A binder at this site on reductive dehalogenase subunit A, from Alphaproteobacteria, faced a mixed chemical problem. Aliphatic and aromatic side chains lay among carboxylates and exposed backbone, so covering the greasy surface risked stripping water from polar groups that would then need new partners.

The target sequence: MGGVKAAKMEHEENLAMASSYLVGIGILESCEAHGTIYGGAAWDLEADFYKQVMNDRNRGANGPVPWAADMKAREFTDLLKEAYESHPGEACFACEKNMAD

The starting nanobody (VHH): EVQLLESGGGEVQPGGSLRLSCAASGFTFSERLMSWYRQAPGKQREWVSTINQVGYTLYAESVKGRFTISRDNAKNTLYLQMSSLRAEDTAVYYCATSTRKRMFKDEKDYDYWGQGTLVTVKP

Predicted complex (target, then binder):
Amino acid sequence: MGGVKAAKMEHEENLAMASSYLVGIGILESCEAHGTIYGGAAWDLEADFYKQVMNDRNRGANGPVPWAADMKAREFTDLLKEAYESHPGEACFACEKNMAD
Amino acid sequence: EVQLLESGGGEVQPGGSLRLSCAASGFTFSERLMSWYRQAPGKQREWVSTINQVGYTLYAESVKGRFTISRDNAKNTLYLQMSSLRAEDTAVYYCATSTRKRMFKDEKDYDYWGQGTLVTVKP
């Protein structure tokens, strides 16, 4: 019972770090006003994407994704694909709704 | 205000090489993604390659392994090194940029375009 909750929390934390990484390398976008992430699922990720992110991961603990240094390659690339697909849309949802309150 | 000017086009034999340049002004070049597009006679303009502000690159399948996109932020210049050229690479080549912060392939998302430079690969 506790192991399922801990595994789910770890996965959600990994998705958050992956999403932040994808914003930092210009694959996803974040709203300056609200922090919402969007722009994902717009096209299929390609070999060029995976090659470049694997280069980043292979720099290990001193590279841009130290949190992924011990992940297997497929685990890392699957995580990035999931993060990318979890933030669809062309614009910040909160800006479109004008949810100032 | 934003200006993009392509150069380096010309005629080349099959298997040859060319380097295209795109001189940029009127914006902070280092902070913007840059793309190359091309348009062959009678065809729609198609995406070729993109490089963003952190140096991440994407290529159309038809040019992978033959074309290399690069940028020199000190010179406000985008480059396309083309090699192993084929007849189907004959086109007018355009550089483009966008105010959006993420990479795009859809030409509708690009706000600014150069006038183009012609590349002709002889039959």

Every structure and every change in binding described here was computed, and none was measured. Numbering runs sequentially along each chain and follows no antibody scheme.

In the starting model, the nanobody's CDR2 lay against target I25, I27, W43, F49 and Q52, while basic residues of CDR3 paired with target E29, E32, E46 and E90. Each variant made its swaps in the incumbent, the best nanobody so far, and was compared with it.

## Variant 1: positions 56, 57 and 100

The swaps were Y56->G, T57->N and R100->T. Y56 had rested on target I25, I27, F49 and Q52, the T57 backbone had hydrogen-bonded to Q52, and R100 had paired with target E90. Predicted affinity decreased, and the nanobody could not be placed reliably. Losing either the ring or the charge might have been responsible.

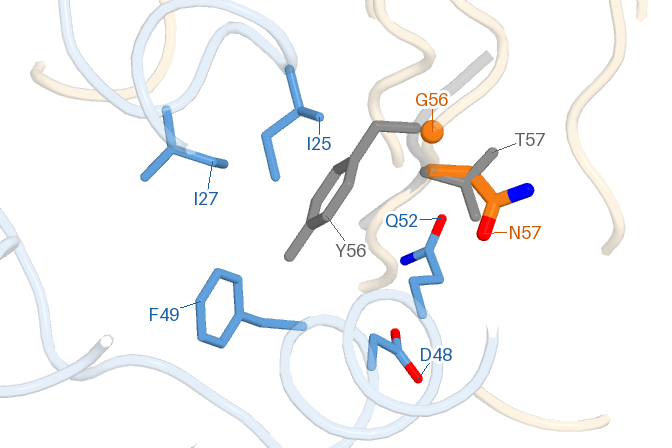
Y56->G and T57->N laid onto the incumbent's pose, with old side chains gray, new ones orange, and target I25, I27, D48, F49 and Q52 blue. In every panel, a dashed line is a polar contact in that particular model; the text follows the consensus of the predictions, so the two can differ.

## Variant 2: positions 100 and 104

R100->N replaced the salt-bridge partner of target E90, and F104->N replaced a ring with no consistent target contact. This variant was predicted to bind worse. Its pose was uncertain; the missing charge offered one explanation, although F104 might also have supported the shape of CDR3.

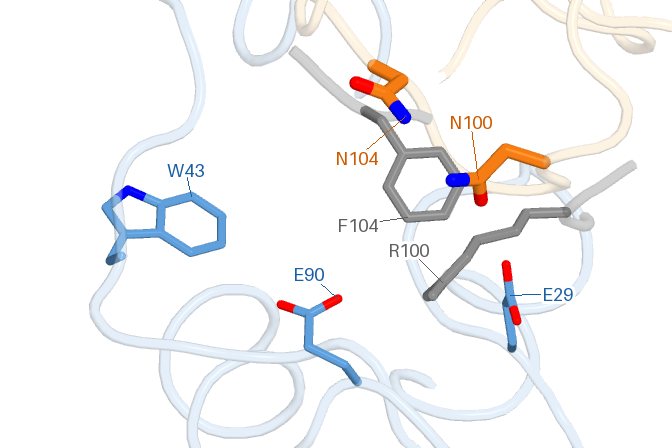
R100->N and F104->N with target E29, W43 and E90.

## Variant 3: positions 56 and 58

Y56->K put a flexible cation where the ring had met target I25, I27, F49 and Q52, while L58->I reshaped a side chain touching target W43. Predicted binding was reduced, and no dependable pose emerged. Lysine probably suited that largely nonpolar patch poorly, but its effect was not separated from that of isoleucine.

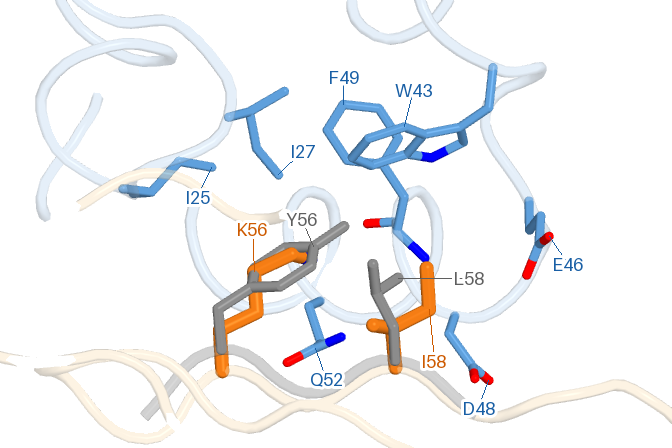
Y56->K and L58->I overlaid on the incumbent's pose, near target I25, I27, W43, F49 and Q52.

## Variant 4: position 103

M103->Y changed a residue whose backbone had hydrogen-bonded to that of target G26. The swap was predicted to be harmful and left the binding geometry unsettled. Tyrosine could have offered the same backbone bond, so the trouble may have been fitting a rigid ring where methionine could bend.

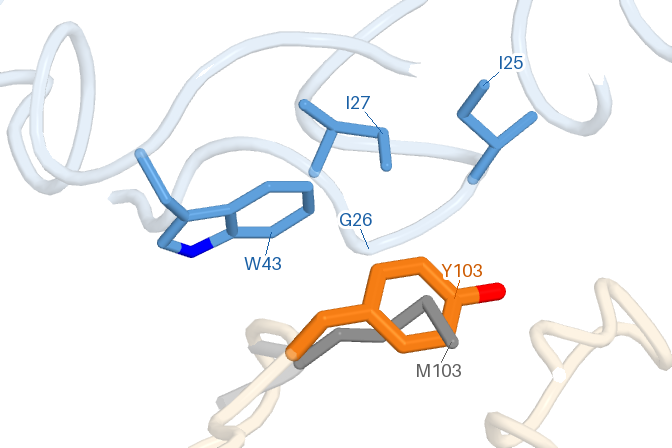
M103->Y beside target I25, G26, I27 and W43.

## Variant 5: position 56

Here Y56->G came alone, deleting the side chain that had covered target I25, I27, F49 and Q52. Predicted affinity decreased, with no trustworthy placement of the nanobody. This singled out position 56 as important, presumably because its ring buried nonpolar surface, though glycine could also have loosened the loop.

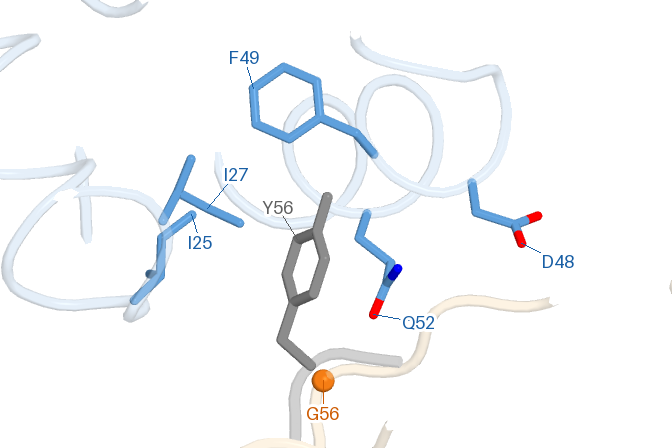
Y56->G superimposed on the incumbent's pose, with target I25, I27, F49 and Q52.

## Variant 6: positions 101 and 102

K101->R was paired with R102->D. K101 had touched target E29 and paired with E32; R102 had lain along target L28, E29 and G39, forming a salt bridge to E29. The pair was predicted to bind worse. There was no reliable pose to inspect, but repulsion between the new aspartate and target E29 was a plausible contributor.

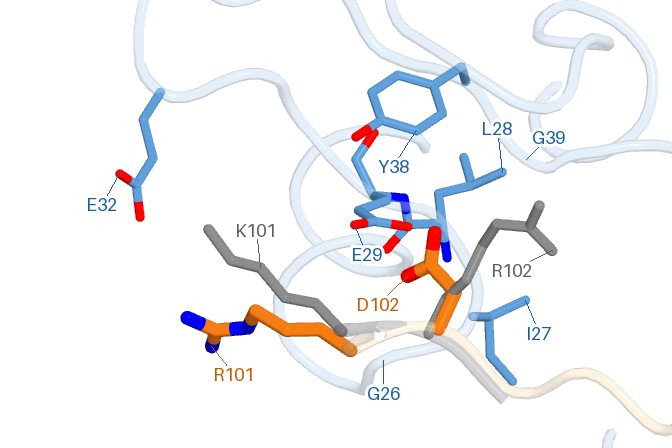
K101->R and R102->D laid onto the incumbent's pose, near target L28, E29, E32 and G39.

## Variant 7: positions 57 and 58

T57->I and L58->Y altered neighbours in CDR2, where the T57 backbone had bonded to target Q52 and L58 had touched target W43. The modelled interface improved greatly, and this became the incumbent.

I57 kept the backbone bond, while Y58 settled against target D48 and F49. Binder Y56 also shifted, leaving target I27 and F49 to meet V53 and hydrogen-bond with Y21 and D56. Together the swaps seemed to seat CDR2 better against the target's helical surface.

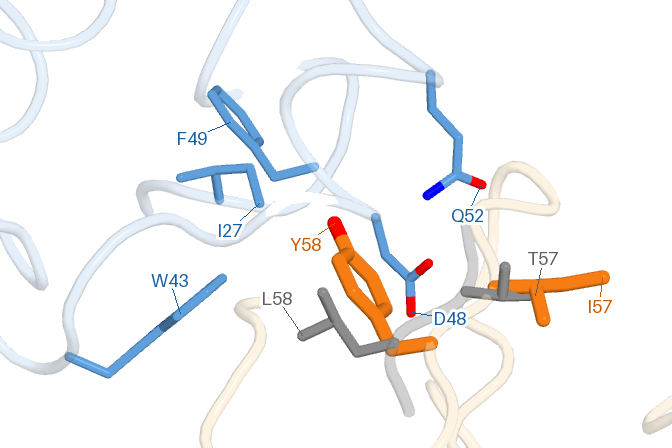
T57->I and L58->Y with target I27, W43, D48, F49 and Q52.

## Variant 8: positions 54 and 57

V54->G and I57->A trimmed a valine resting on target I25 and an isoleucine bonded through its backbone to target Q52. Predicted binding was reduced. G54 made no lasting contact, A57 only grazed target D48, and binder Y56 lost target Y21 and V53. One or both branched side chains probably helped hold CDR2 in place.

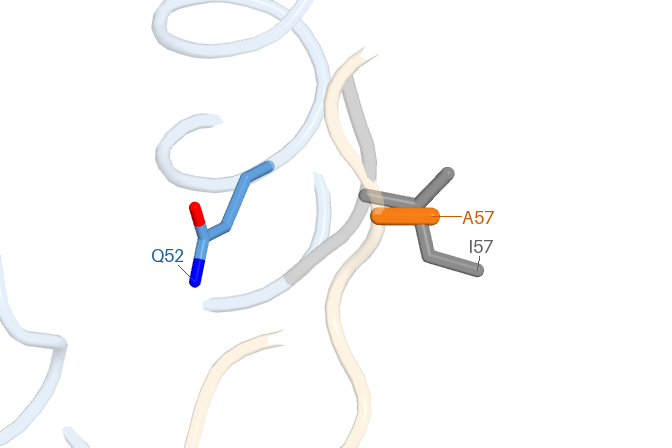
I57->A beside target Q52.

## Variant 9: positions 56 and 58

Y56->F removed the hydroxyl directed at target Y21 and D56, and Y58->A removed the ring lying on target D48 and F49. The modelled interface deteriorated. F56 touched target I25, I27 and Q52, while A58 reached only D48. On this evidence, either the lost hydrogen bonds or the uncovered F49 could have been the cause.

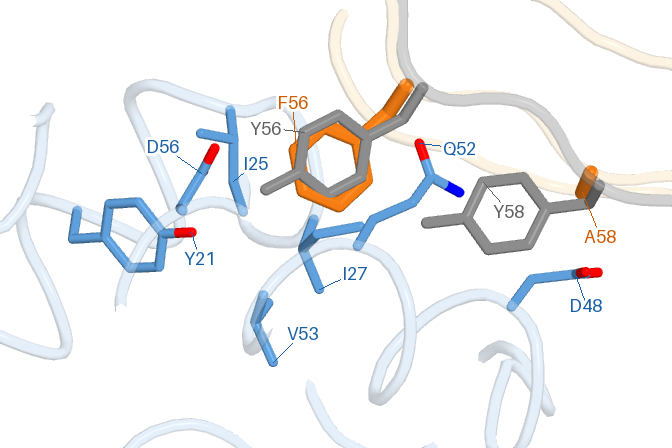
Y56->F and Y58->A among target Y21, I25, I27, D48, Q52 and D56.

## Variant 10: position 56

Y56->F was then made alone, at a tyrosine that had bonded to target Y21 and D56 and lain against I25, Q52 and V53. Predicted affinity increased, giving a new incumbent.

F56 kept the packing without the hydrogen bonds, which perhaps had never repaid the cost of dehydrating the hydroxyl. Since variant 9 differed from this design only by its alanine at 58, that swap accounted for its poorer showing.

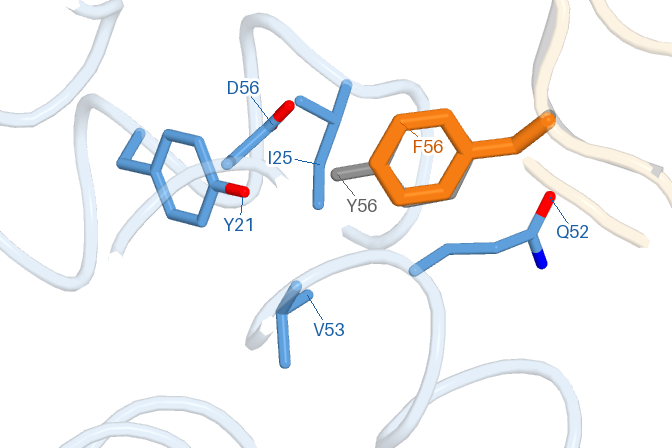
Y56->F with target Y21, I25, Q52, V53 and D56.

## Variant 11: position 58

Y58->N exchanged the ring on target D48 and F49 for a small amide. Predicted affinity decreased sharply. N58 merely brushed target D48 and Q52, and was apparently too short and polar to cover F49.

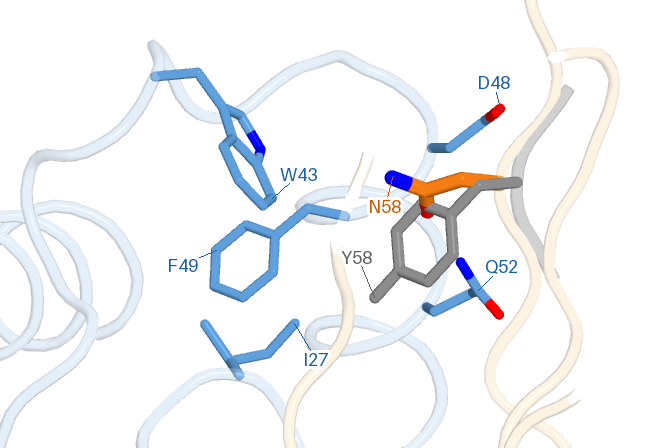
Y58->N near target I27, W43, D48, F49 and Q52.

## Variant 12: position 57

I57->Q changed the side chain of the residue whose backbone met target Q52. The variant was predicted to bind worse. The backbone bond survived, and binder R100 even gained a salt bridge to target E29, so the contacts did not explain the result. Isoleucine may have helped shape the loop.

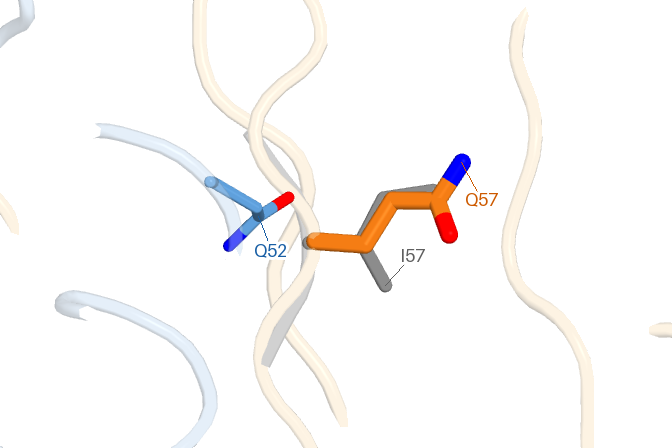
I57->Q next to target Q52.

## Variant 13: positions 53, 57 and 58

Q53->R, I57->T and Y58->A came together. Q53 had skimmed target G26, I57 had bonded to target Q52, and Y58 had covered target D48 and F49. Predicted binding was greatly reduced.

R53 found the backbone of target V23 and T57 kept its bond, but A58 made only glancing contacts. In CDR3, R102 lost its salt bridge to target E29 and M103 its bond to target G26. The missing ring probably contributed, as in variant 9.

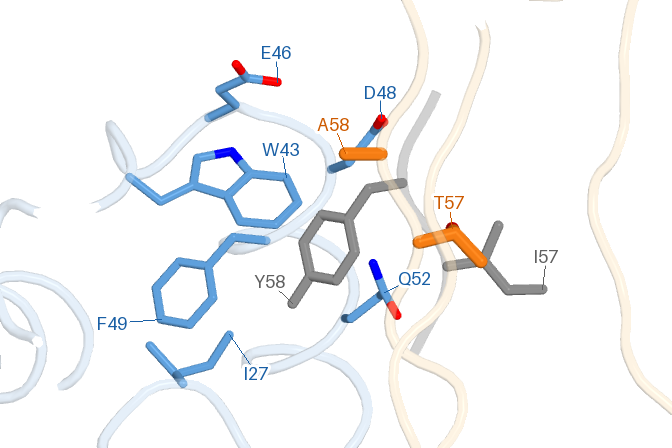
I57->T and Y58->A with target W43, D48, F49 and Q52.

## Variant 14: positions 56, 58 and 105

This variant combined F56->Y, Y58->N and K105->V. F56 had contacted target I25, Q52 and V53, Y58 had met target D48 and F49, and K105 had leaned on target W43 while pairing with E46. The modelled interface deteriorated badly.

Y56 regained its bonds to target Y21 and D56, but N58 scarcely reached the target and V105 had no stable partner. Given variant 11, the asparagine could have sufficed, leaving the cost of losing K105 unresolved.

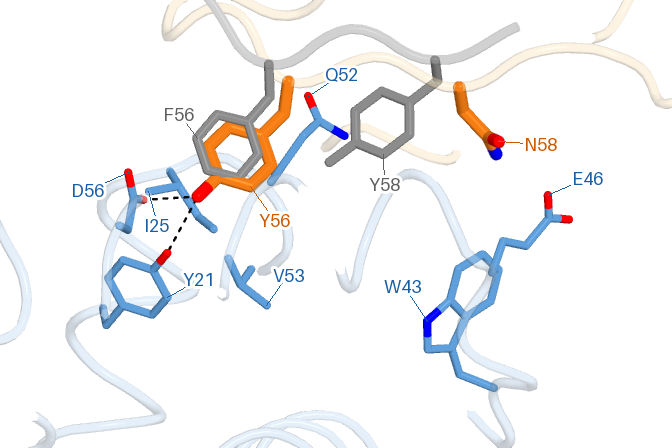
F56->Y and Y58->N among target Y21, I25, E46, Q52, V53 and D56.

## Variant 15: positions 58, 102 and 109

The swaps were Y58->F, R102->A and D109->Y. Y58 had sat on target D48 and F49. R102 had touched target L28 and G39, paired with E29 and bonded to the E90 backbone, whereas D109 had lacked a regular partner. Predicted binding was improved, and all three swaps passed into the incumbent.

F58 added target I27 to its contacts, A102 fitted against target I27, L28 and E29, and Y109 lay against target E90 and hydrogen-bonded to it. Binder R100 took over the salt bridge to E29, while M103 traded its bond to target G26 for contact with Y38 and G39. Closer packing and one fewer acid facing an acidic target may both have helped, but no swap was isolated.

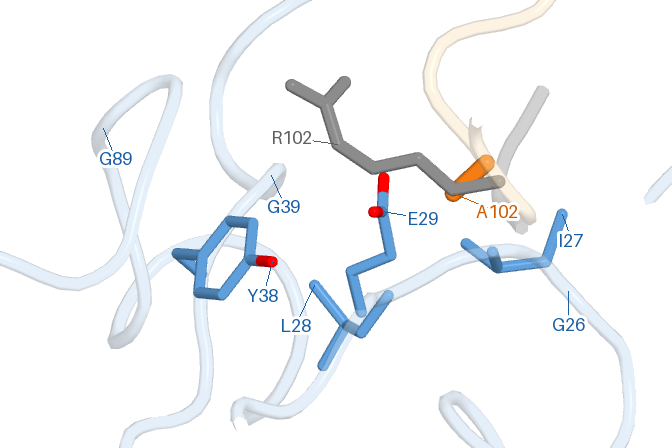
R102->A with target I27, L28, E29, Y38 and G39.

## Variant 16: positions 52 and 56

N52->V removed an amide bonded to the backbone of target I25, and F56->E replaced the ring on target I25 and Q52 with a carboxylate. The combination was predicted to be very harmful, and no credible pose remained. Valine could not supply the side-chain hydrogen bond, and glutamate was probably costly to bury so near target D56.

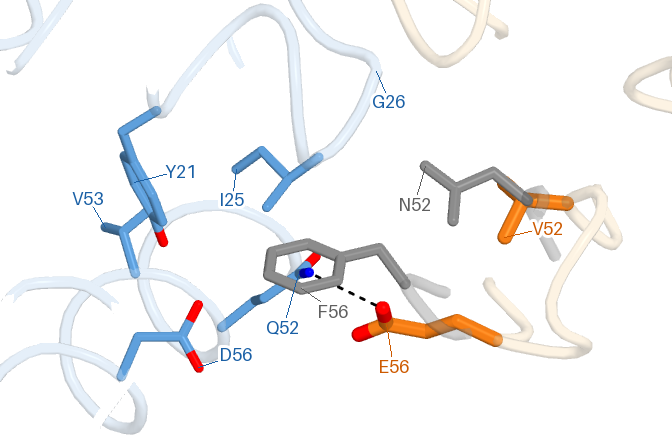
N52->V and F56->E near target I25, G26, Q52, V53 and D56.

## Variant 17: positions 57 and 102

I57->T and A102->R restored two starting residues. The I57 backbone had bonded to target Q52, and A102 had nestled against target I27, L28 and E29. Predicted affinity decreased.

T57 kept the bond, R102 recovered its salt bridge to target E29, and M103 bonded to target G26 again. However, F58 lost target I27, and M103 lost target Y38 and G39. That packing may have been worth more than the recovered polar contacts, or threonine may have carried the penalty.

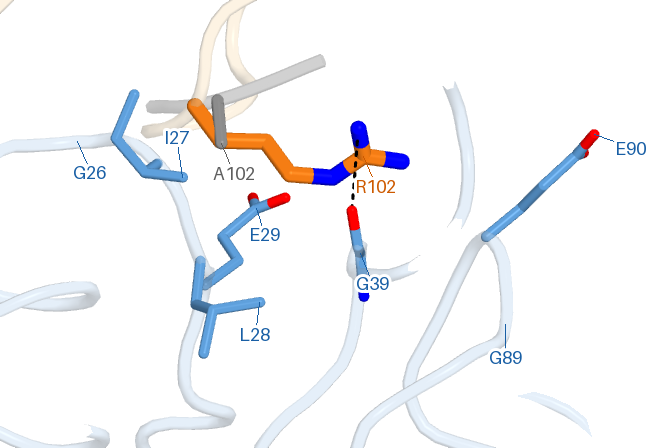
A102->R beside target I27, L28, E29, G39 and E90.

## Variant 18: positions 56, 57 and 100

F56->R, I57->H and R100->Y replaced, respectively, the ring on target I25 and Q52, the residue backbone-bonded to Q52, and the arginine linking target E29 with the E90 backbone. The variant was predicted to bind far worse and could not be positioned with confidence. Adding charge at a nonpolar patch while removing it from an acidic one was a likely cause, though the individual shares were unknown.

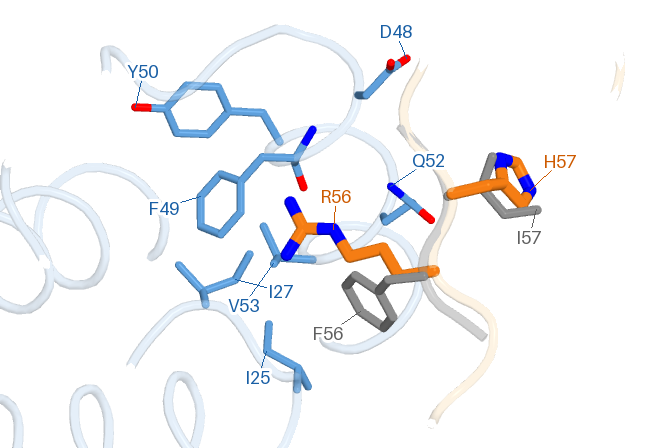
F56->R and I57->H overlaid on the incumbent's pose, with target I25, I27, F49, Q52 and V53.

## What the predictions favored

The best design was variant 15, which was predicted to bind far better than the start. Its net swaps were Y56->F, T57->I, L58->F, R102->A and D109->Y.

Its sequence: EVQLLESGGGEVQPGGSLRLSCAASGFTFSERLMSWYRQAPGKQREWVSTINQVGFIFYAESVKGRFTISRDNAKNTLYLQMSSLRAEDTAVYYCATSTRKAMFKDEKYYDYWGQGTLVTVKP

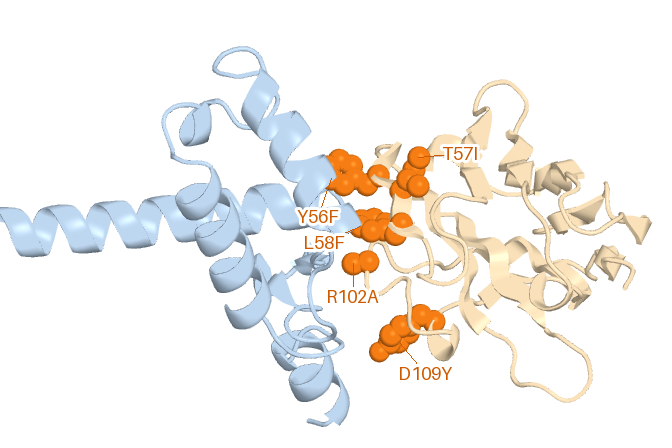
The final complex, with the target pale blue, the nanobody pale orange, and side chains that differ from the start as orange spheres.

The predictions most clearly favored a hydrophobic CDR2, with an aromatic ring at binder position 56 against target I25 and Q52, and another at 58 against target I27, D48 and F49. Phenylalanine outranked tyrosine at 56 despite giving up hydrogen bonds; at 58, either ring served. Between them, isoleucine was preferred at 57, although its visible contact ran through the backbone. N52 and V54 completed the grip on target I25, but neither was tested alone.

In CDR3, the favored design met the target's acids with cations: R100 at E29, K105 at E46 and K108 at E90, joined by framework K64 at target D48. It also had a small residue at 102, flexible methionine at 103 and tyrosine at 109. Apart from position 103, the CDR3 evidence came from combined swaps or modelled contacts alone.

The predictions argued against glycine at 56, small side chains at 58, glutamine at 57 and tyrosine at 103, and every variant with a charge at 56 also fell behind. Extra hydrogen bonds or salt bridges did not by themselves ensure better predicted binding; the favored arrangement covered the nonpolar patch with rings and kept positive charge for the surrounding carboxylates.